Researcher: The target is a HypC/HybG/HupF family hydrogenase formation chaperone from Gammaproteobacteria. Its site combines one face of a helix, neighbouring strands and the N-terminal loop. The binder is a 66-residue helical minibinder.

Target sequence: MCFATPEQVVALGPGFAMIERGGERLPILLHLLDEPVGLGDWLAVQAQRYAVAKLSDGEAQELLDLYQQIDRHLLYQDGVVE

Starting binder: SSSEEEKRLKKIAEILIMALDSMAEKNGNPEAVRKFIEIAIDKLRKKYKDHKELVEEVVKQFKELI

Predicted starting complex, target first:
């Protein structure tokens, strides 16, 4: 899933957080949030560009579990993909 | 406990609505959007059984996005 996906902050800069994906760090803009962001925080990330929400650990896990189930169903029910 | 579950449900729902809005805007696969909604509804109903009225309000909002 590439919409509102949970990502964890590995570094911070002015107005952005770095997340890590596939061994690369990506900058995520924080201007839509109304609360501070710290190292290790979970963010709901839209379009690999914007944080739309800060997540608790439980919220992040619940979303990750849901998205994994959706990906599994789409992959297996709409045709086998290798 | 119950109040914390309501807050969590509302926040999860808000995030899922934002995801659905983005999927609908991109003219993505309509089957994927419908499946996303179906699975999300099923999981919310199961996880938040004690908050049935709030869950059904969220379900209405999901369905209005398509």

Modeller: All the structures and binding effects discussed here are computed, not measured. Each mutant is compared with the baseline, meaning the best binder so far.

Researcher: What does A32V do in the binder's second helix?

Modeller: Predicted binding is about the same. Alanine already touches target L74, and the larger valine reaches nothing new. The baseline stays.

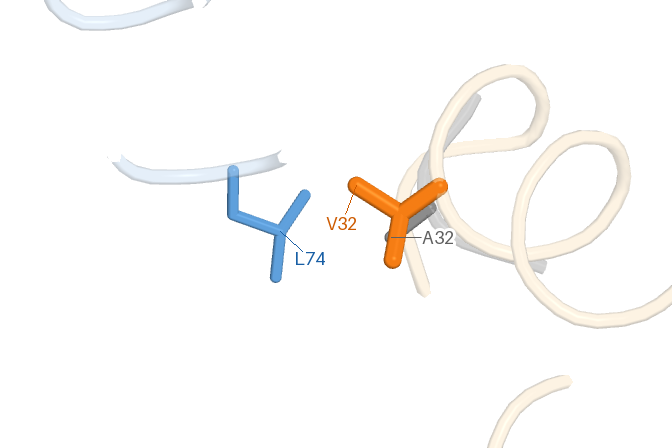
A32V beside target L74, with the old side chain in gray, the new one in orange and target residues in blue. Only one of the repeated predictions is pictured each time, with dashes for its possible hydrogen bonds; the text counts only contacts that most of the models share.

Researcher: And K43H, further along that helix?

Modeller: Predicted binding is stronger, and this mutant becomes the baseline. Lysine lies against target L66 and hydrogen-bonds to target Q69. Histidine keeps the L66 contact but bonds to target E62 instead, also resting against it. A compact polar ring may suit that acidic spot, outweighing a lost contact between binder A32 and target L74.

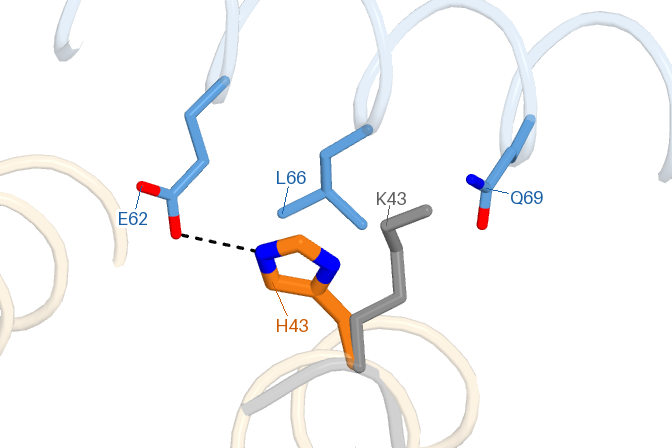
K43H with target E62, L66 and Q69.

Researcher: How does L16F fare in the first helix?

Modeller: It weakens predicted binding, so leucine stays. Leucine meets target L63, L66 and Y67, while phenylalanine trades L63 for I70. Binder R8 also loses its bonds to target G58 and E62, suggesting that the ring disturbs the fit further along the helix.

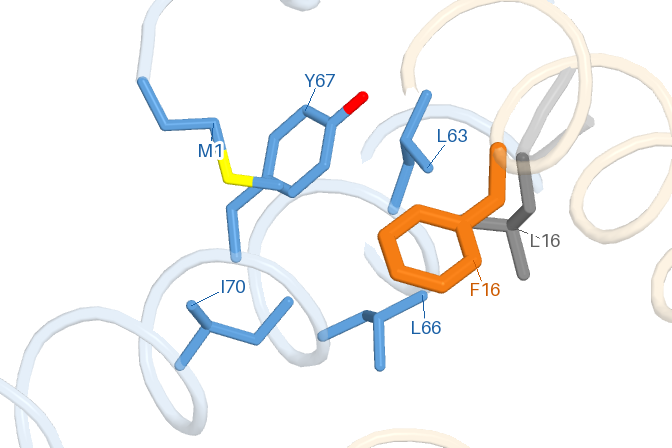
L16F with target M1, L63, L66, Y67 and I70.

Researcher: What about P30V, early in the second helix?

Modeller: There is no real change in predicted binding, and proline is kept. Neither residue makes steady contact with the target.

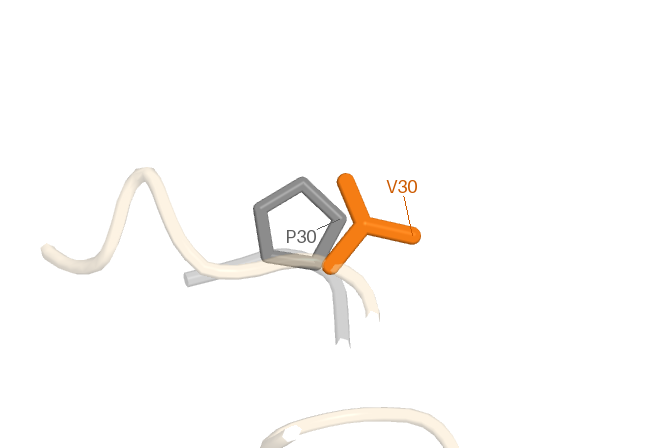
P30V, with no target residue near enough to draw.

Researcher: And A19L in the first helix?

Modeller: Predicted binding is much weaker, so the baseline holds. Leucine keeps alanine's contact with target F3 and adds Y67. However, binder L16 loses target L63 and Y67, and binder S22 loses its hydrogen bond to target Q46. The extra bulk probably crowds the interface.

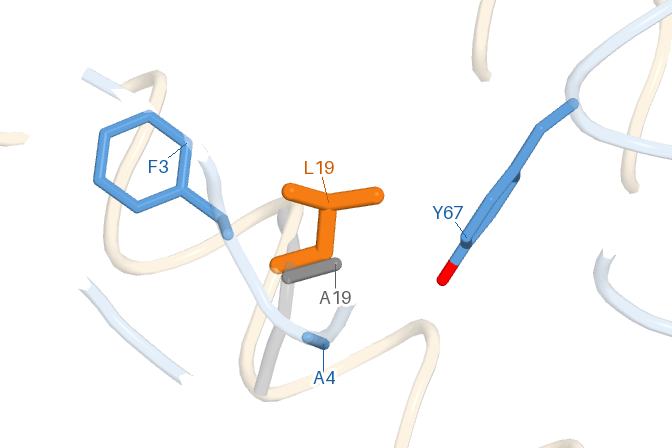
A19L with target F3, A4 and Y67.

Researcher: What happens with I12G+M18L+A19Y, all in that helix?

Modeller: This mutant is predicted to bind much more weakly and is dropped. It cannot be placed reliably on the target, so its contacts are unknown. Glycine removes a side chain that meets target E59, E62 and L63, leucine replaces the methionine at target V52, and tyrosine may crowd target F3. The effects cannot be separated.

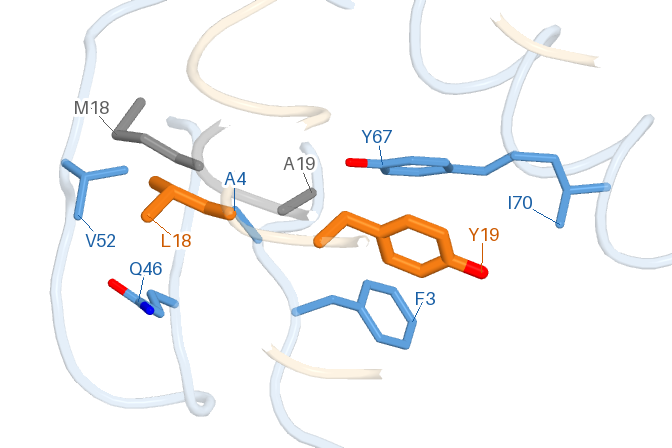
A19Y and M18L with target F3, A4, Q46, V52, Y67 and I70.

Researcher: And S22P+K47E+Y48E?

Modeller: Predicted binding is again much weaker, with no trustworthy bound structure, and none is kept. Proline could distort the first helix where serine bonds to target Q46. Binder K47 and Y48 both contact target E62, which might repel two glutamates. Any of these could contribute.

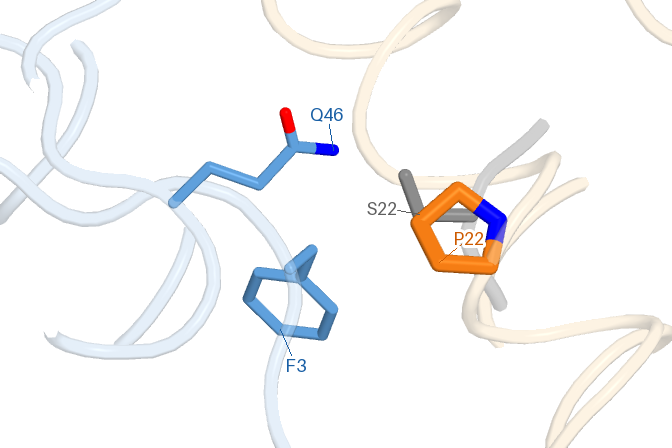
S22P with target F3 and Q46.

Researcher: How about I39L in the second helix?

Modeller: Predicted binding holds level, so isoleucine stays. Both isomers sit against target Q69, I70 and H73, a surface that seems to accept either branching pattern.

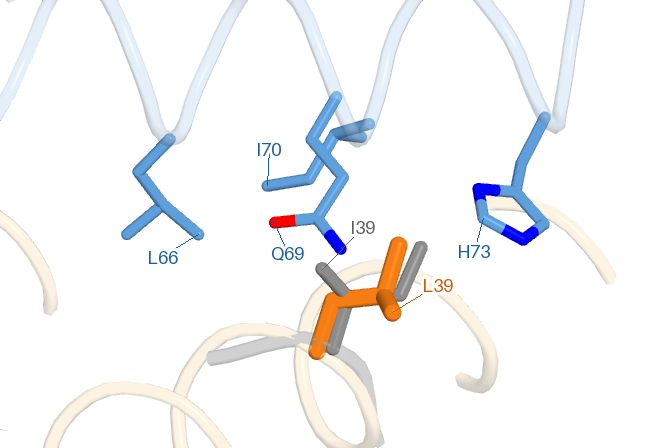
I39L with target L66, Q69, I70 and H73.

Researcher: What comes of L16N+A19F+F36L?

Modeller: Much weaker predicted binding, with the binder's placement uncertain, so the baseline stands. Asparagine puts a polar group where leucine meets target L63, L66 and Y67. Phenylalanine adds bulk near target F3, and F36L removes a ring that contacts target M1, Y67 and I70. The hydrophobic centre probably suffers, but no single mutation can be blamed.

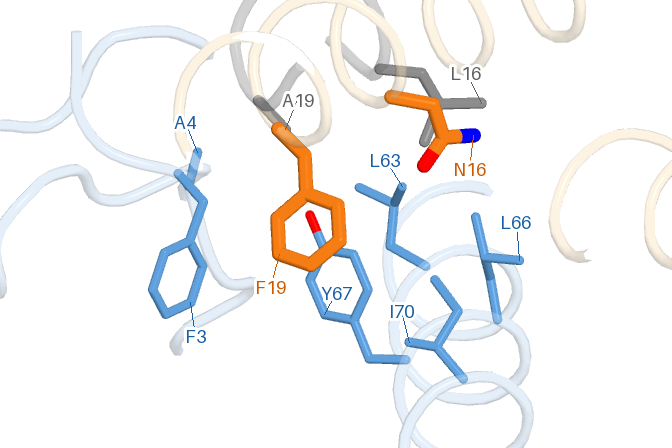
A19F and L16N with target F3, A4, L63, L66, Y67 and I70.

Researcher: And K47L, at the end of the second helix?

Modeller: It leaves predicted binding essentially unchanged and is not adopted. Leucine touches target E62 as lysine does, so the positive charge appears dispensable.

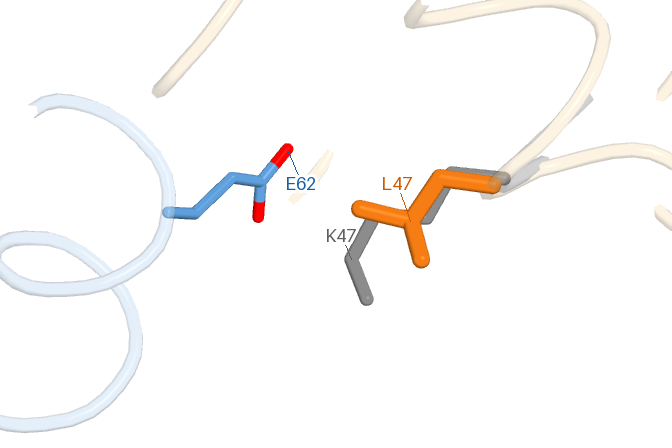
K47L with target E62.

Researcher: What does Y48Q do in the adjoining loop?

Modeller: Predicted binding becomes much weaker, so tyrosine stays. Tyrosine rests against target E62 and hydrogen-bonds to it, whereas glutamine makes no lasting target contact. Glutamine can donate hydrogen bonds too, but may lack the reach or rigidity to hold this one.

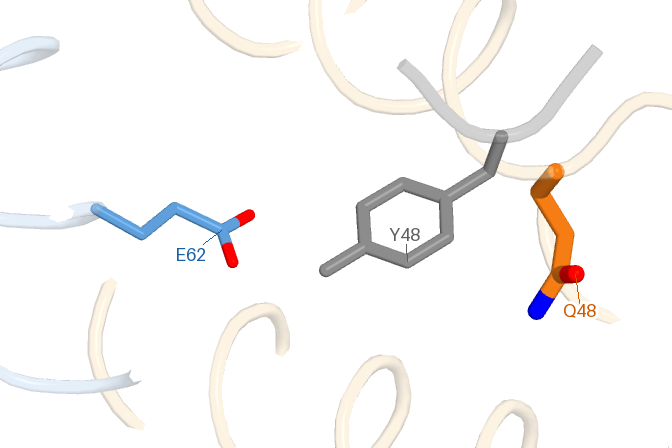
Y48Q with target E62.

Researcher: And H43R, back in the second helix?

Modeller: Arginine gives weaker predicted binding, and histidine remains. It keeps target L66 and touches D65, but bonds to target Q69 instead of E62, as the original lysine does. Binder R8 also loses its bonds to target G58 and E62. Engaging E62 seems to matter more here than carrying a long, positive side chain.

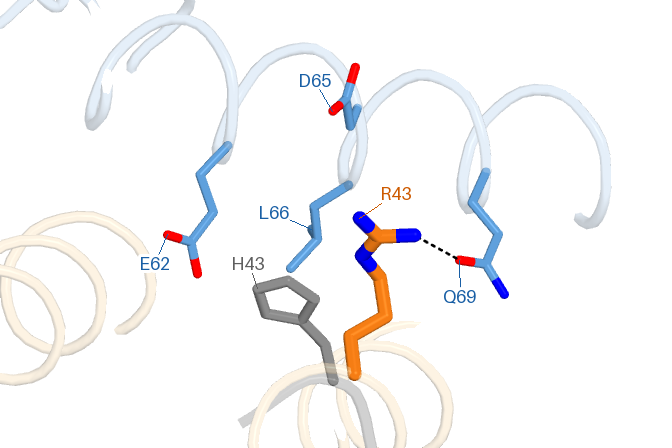
H43R with target E62, D65, L66 and Q69.

Researcher: How does K11E+M23I+F36Y turn out?

Modeller: Its predicted binding is much weaker, and it is set aside. No dependable complex emerges, so the causes are guesses. K11E reverses the charge that pairs with target E59, M23I puts a branched side chain near target M1 and F3, and F36Y adds a hydroxyl in largely hydrophobic surroundings.

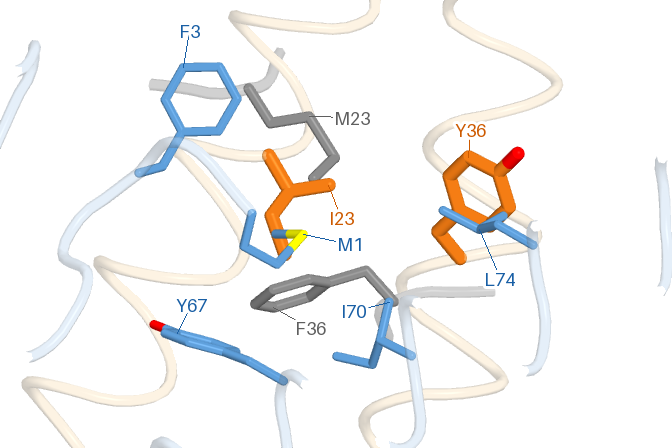
F36Y and M23I, laid onto the earlier design's pose, with target M1, F3, Y67, I70 and L74.

Researcher: What about Y48H in the loop?

Modeller: Predicted binding is comparable, and the baseline keeps tyrosine. Histidine preserves the hydrogen bond to target E62, although binder K11 loses its bonds to target K54 and E59. Set beside glutamine, this suggests that a ring able to bond to E62 is what counts.

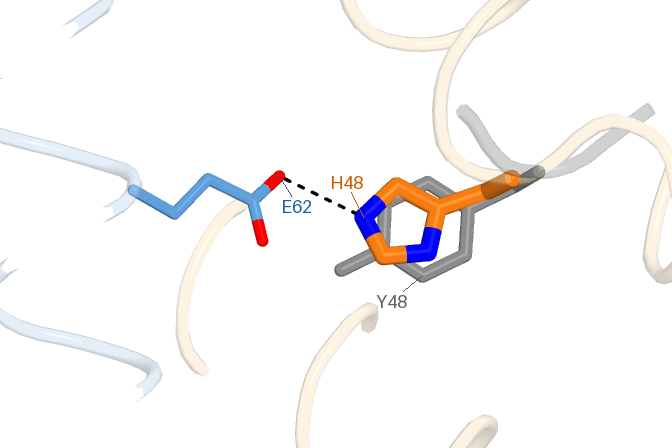
Y48H with target E62.

Researcher: And K11R+I15W+L16V in the first helix?

Modeller: Together they make predicted binding much weaker, and are discarded. Arginine keeps lysine's contacts. Tryptophan extends from target L63 to A44, V52, A53 and L55, but valine only grazes target L66 and loses L63 and Y67. Binder M18 and S22 also lose their links to the target's strands. Excess bulk at 15, too little at 16, or both may be responsible.

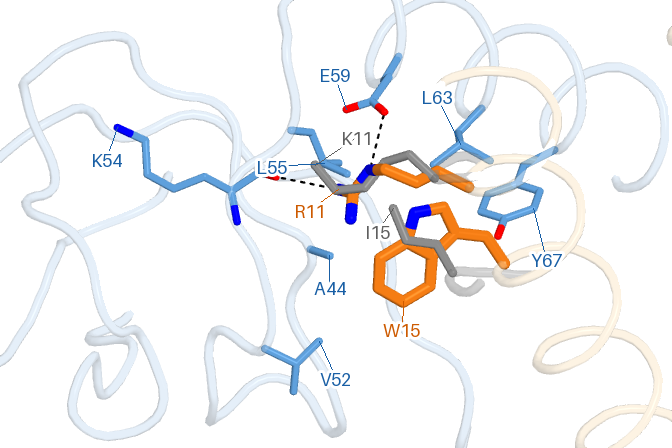
I15W and K11R with target A44, V52, K54, L55, E59, L63 and Y67.

Researcher: What happens with A19S+M23F+L65I?

Modeller: Predicted binding is stronger, and all three enter the baseline. Serine keeps alanine's contact with target F3 and adds hydrogen bonds to target Y67 and the A4 backbone. Phenylalanine meets target C2, F3 and L74, where methionine meets M1 and F3. Binder S22 switches its hydrogen bond from target Q46 to the C2 backbone. Binder position 65, in the third helix, has no steady target contact either way. A small hydroxyl and a ring spanning the target's loop and helix are plausible contributors, but neither is tested alone.

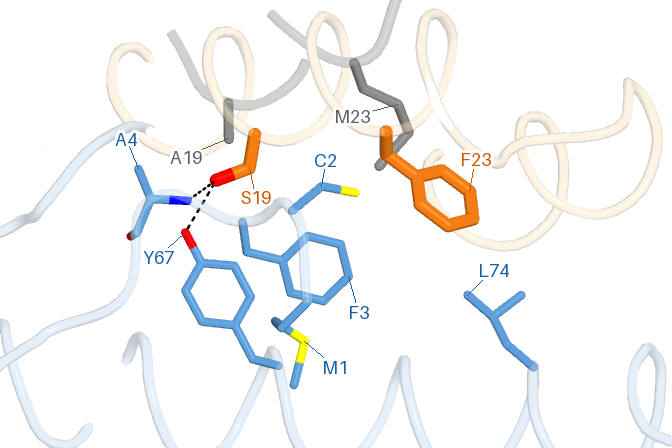
A19S and M23F with target M1, C2, F3, A4, Y67 and L74.

Researcher: And N29D, in the loop between the first two helices?

Modeller: Predicted binding hardly moves, so asparagine stays. It only brushes target D78, and aspartate makes no steady contact.

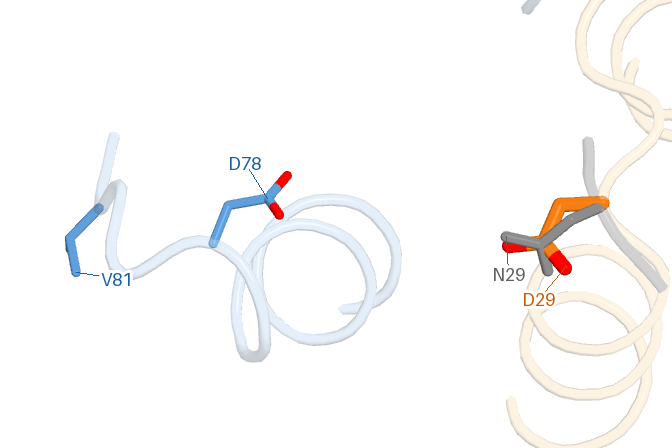
N29D with target D78 and V81.

Researcher: How does R8S+N29D+K35R fare?

Modeller: Predicted binding is about equal, leaving the baseline in place. Serine gives up arginine's salt bridge to target E62 and its bond to the G58 backbone, but hydrogen-bonds to target E59. Aspartate sits near the like-charged target D78, and binder R35 keeps target H73 while losing L74. The contacts do not readily explain why this costs so little.

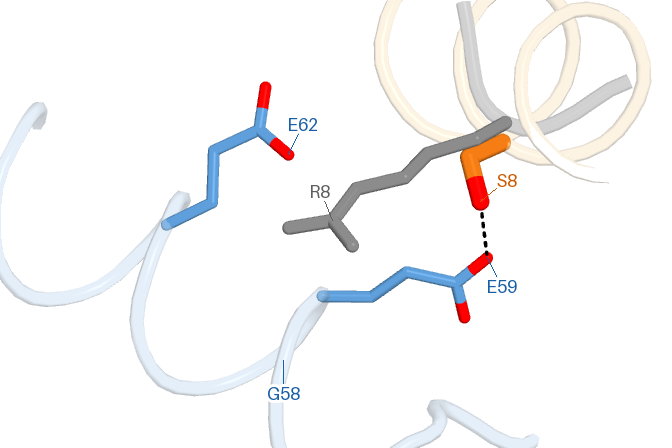
R8S with target G58, E59 and E62.

Researcher: Which design is best overall?

Modeller: The one carrying A19S+M23F+K43H+L65I. Its predicted binding is much stronger than the starting binder's, and its interface is modelled with confidence.

Final binder: SSSEEEKRLKKIAEILIMSLDSFAEKNGNPEAVRKFIEIAIDHLRKKYKDHKELVEEVVKQFKEII

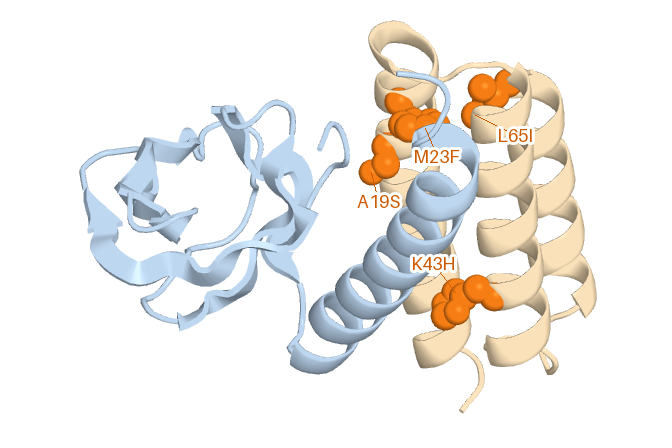
The whole final complex, with the target in pale blue, the binder in pale orange and side chains that differ from the start as orange spheres.

Researcher: So what does this target want from a binder?

Modeller: The predictions favor a closely fitted hydrophobic centre. Binder I12, I15 and L16 gather around target L63, with L16 extending to L66 and Y67, while binder F36 and isoleucine or leucine at 39 cover target I70. Near the target's N-terminal loop, they favor a small residue at binder position 19, with serine there and phenylalanine at 23 in the best combination. At target E62, they favor hydrogen-bonding rings: histidine at binder position 43, and tyrosine or histidine at 48. Binder positions 29, 30, 32 and 47 tolerate the single mutations tried.

The predictions argue against bulk at binder position 19, phenylalanine at 16, long positive side chains at 43, and losing the bond from 48 to target E62. Shrinking binder residues 12 or 16, putting proline in the first helix, and facing target glutamates with more glutamates also look unfavorable, though that evidence comes only from combined mutations.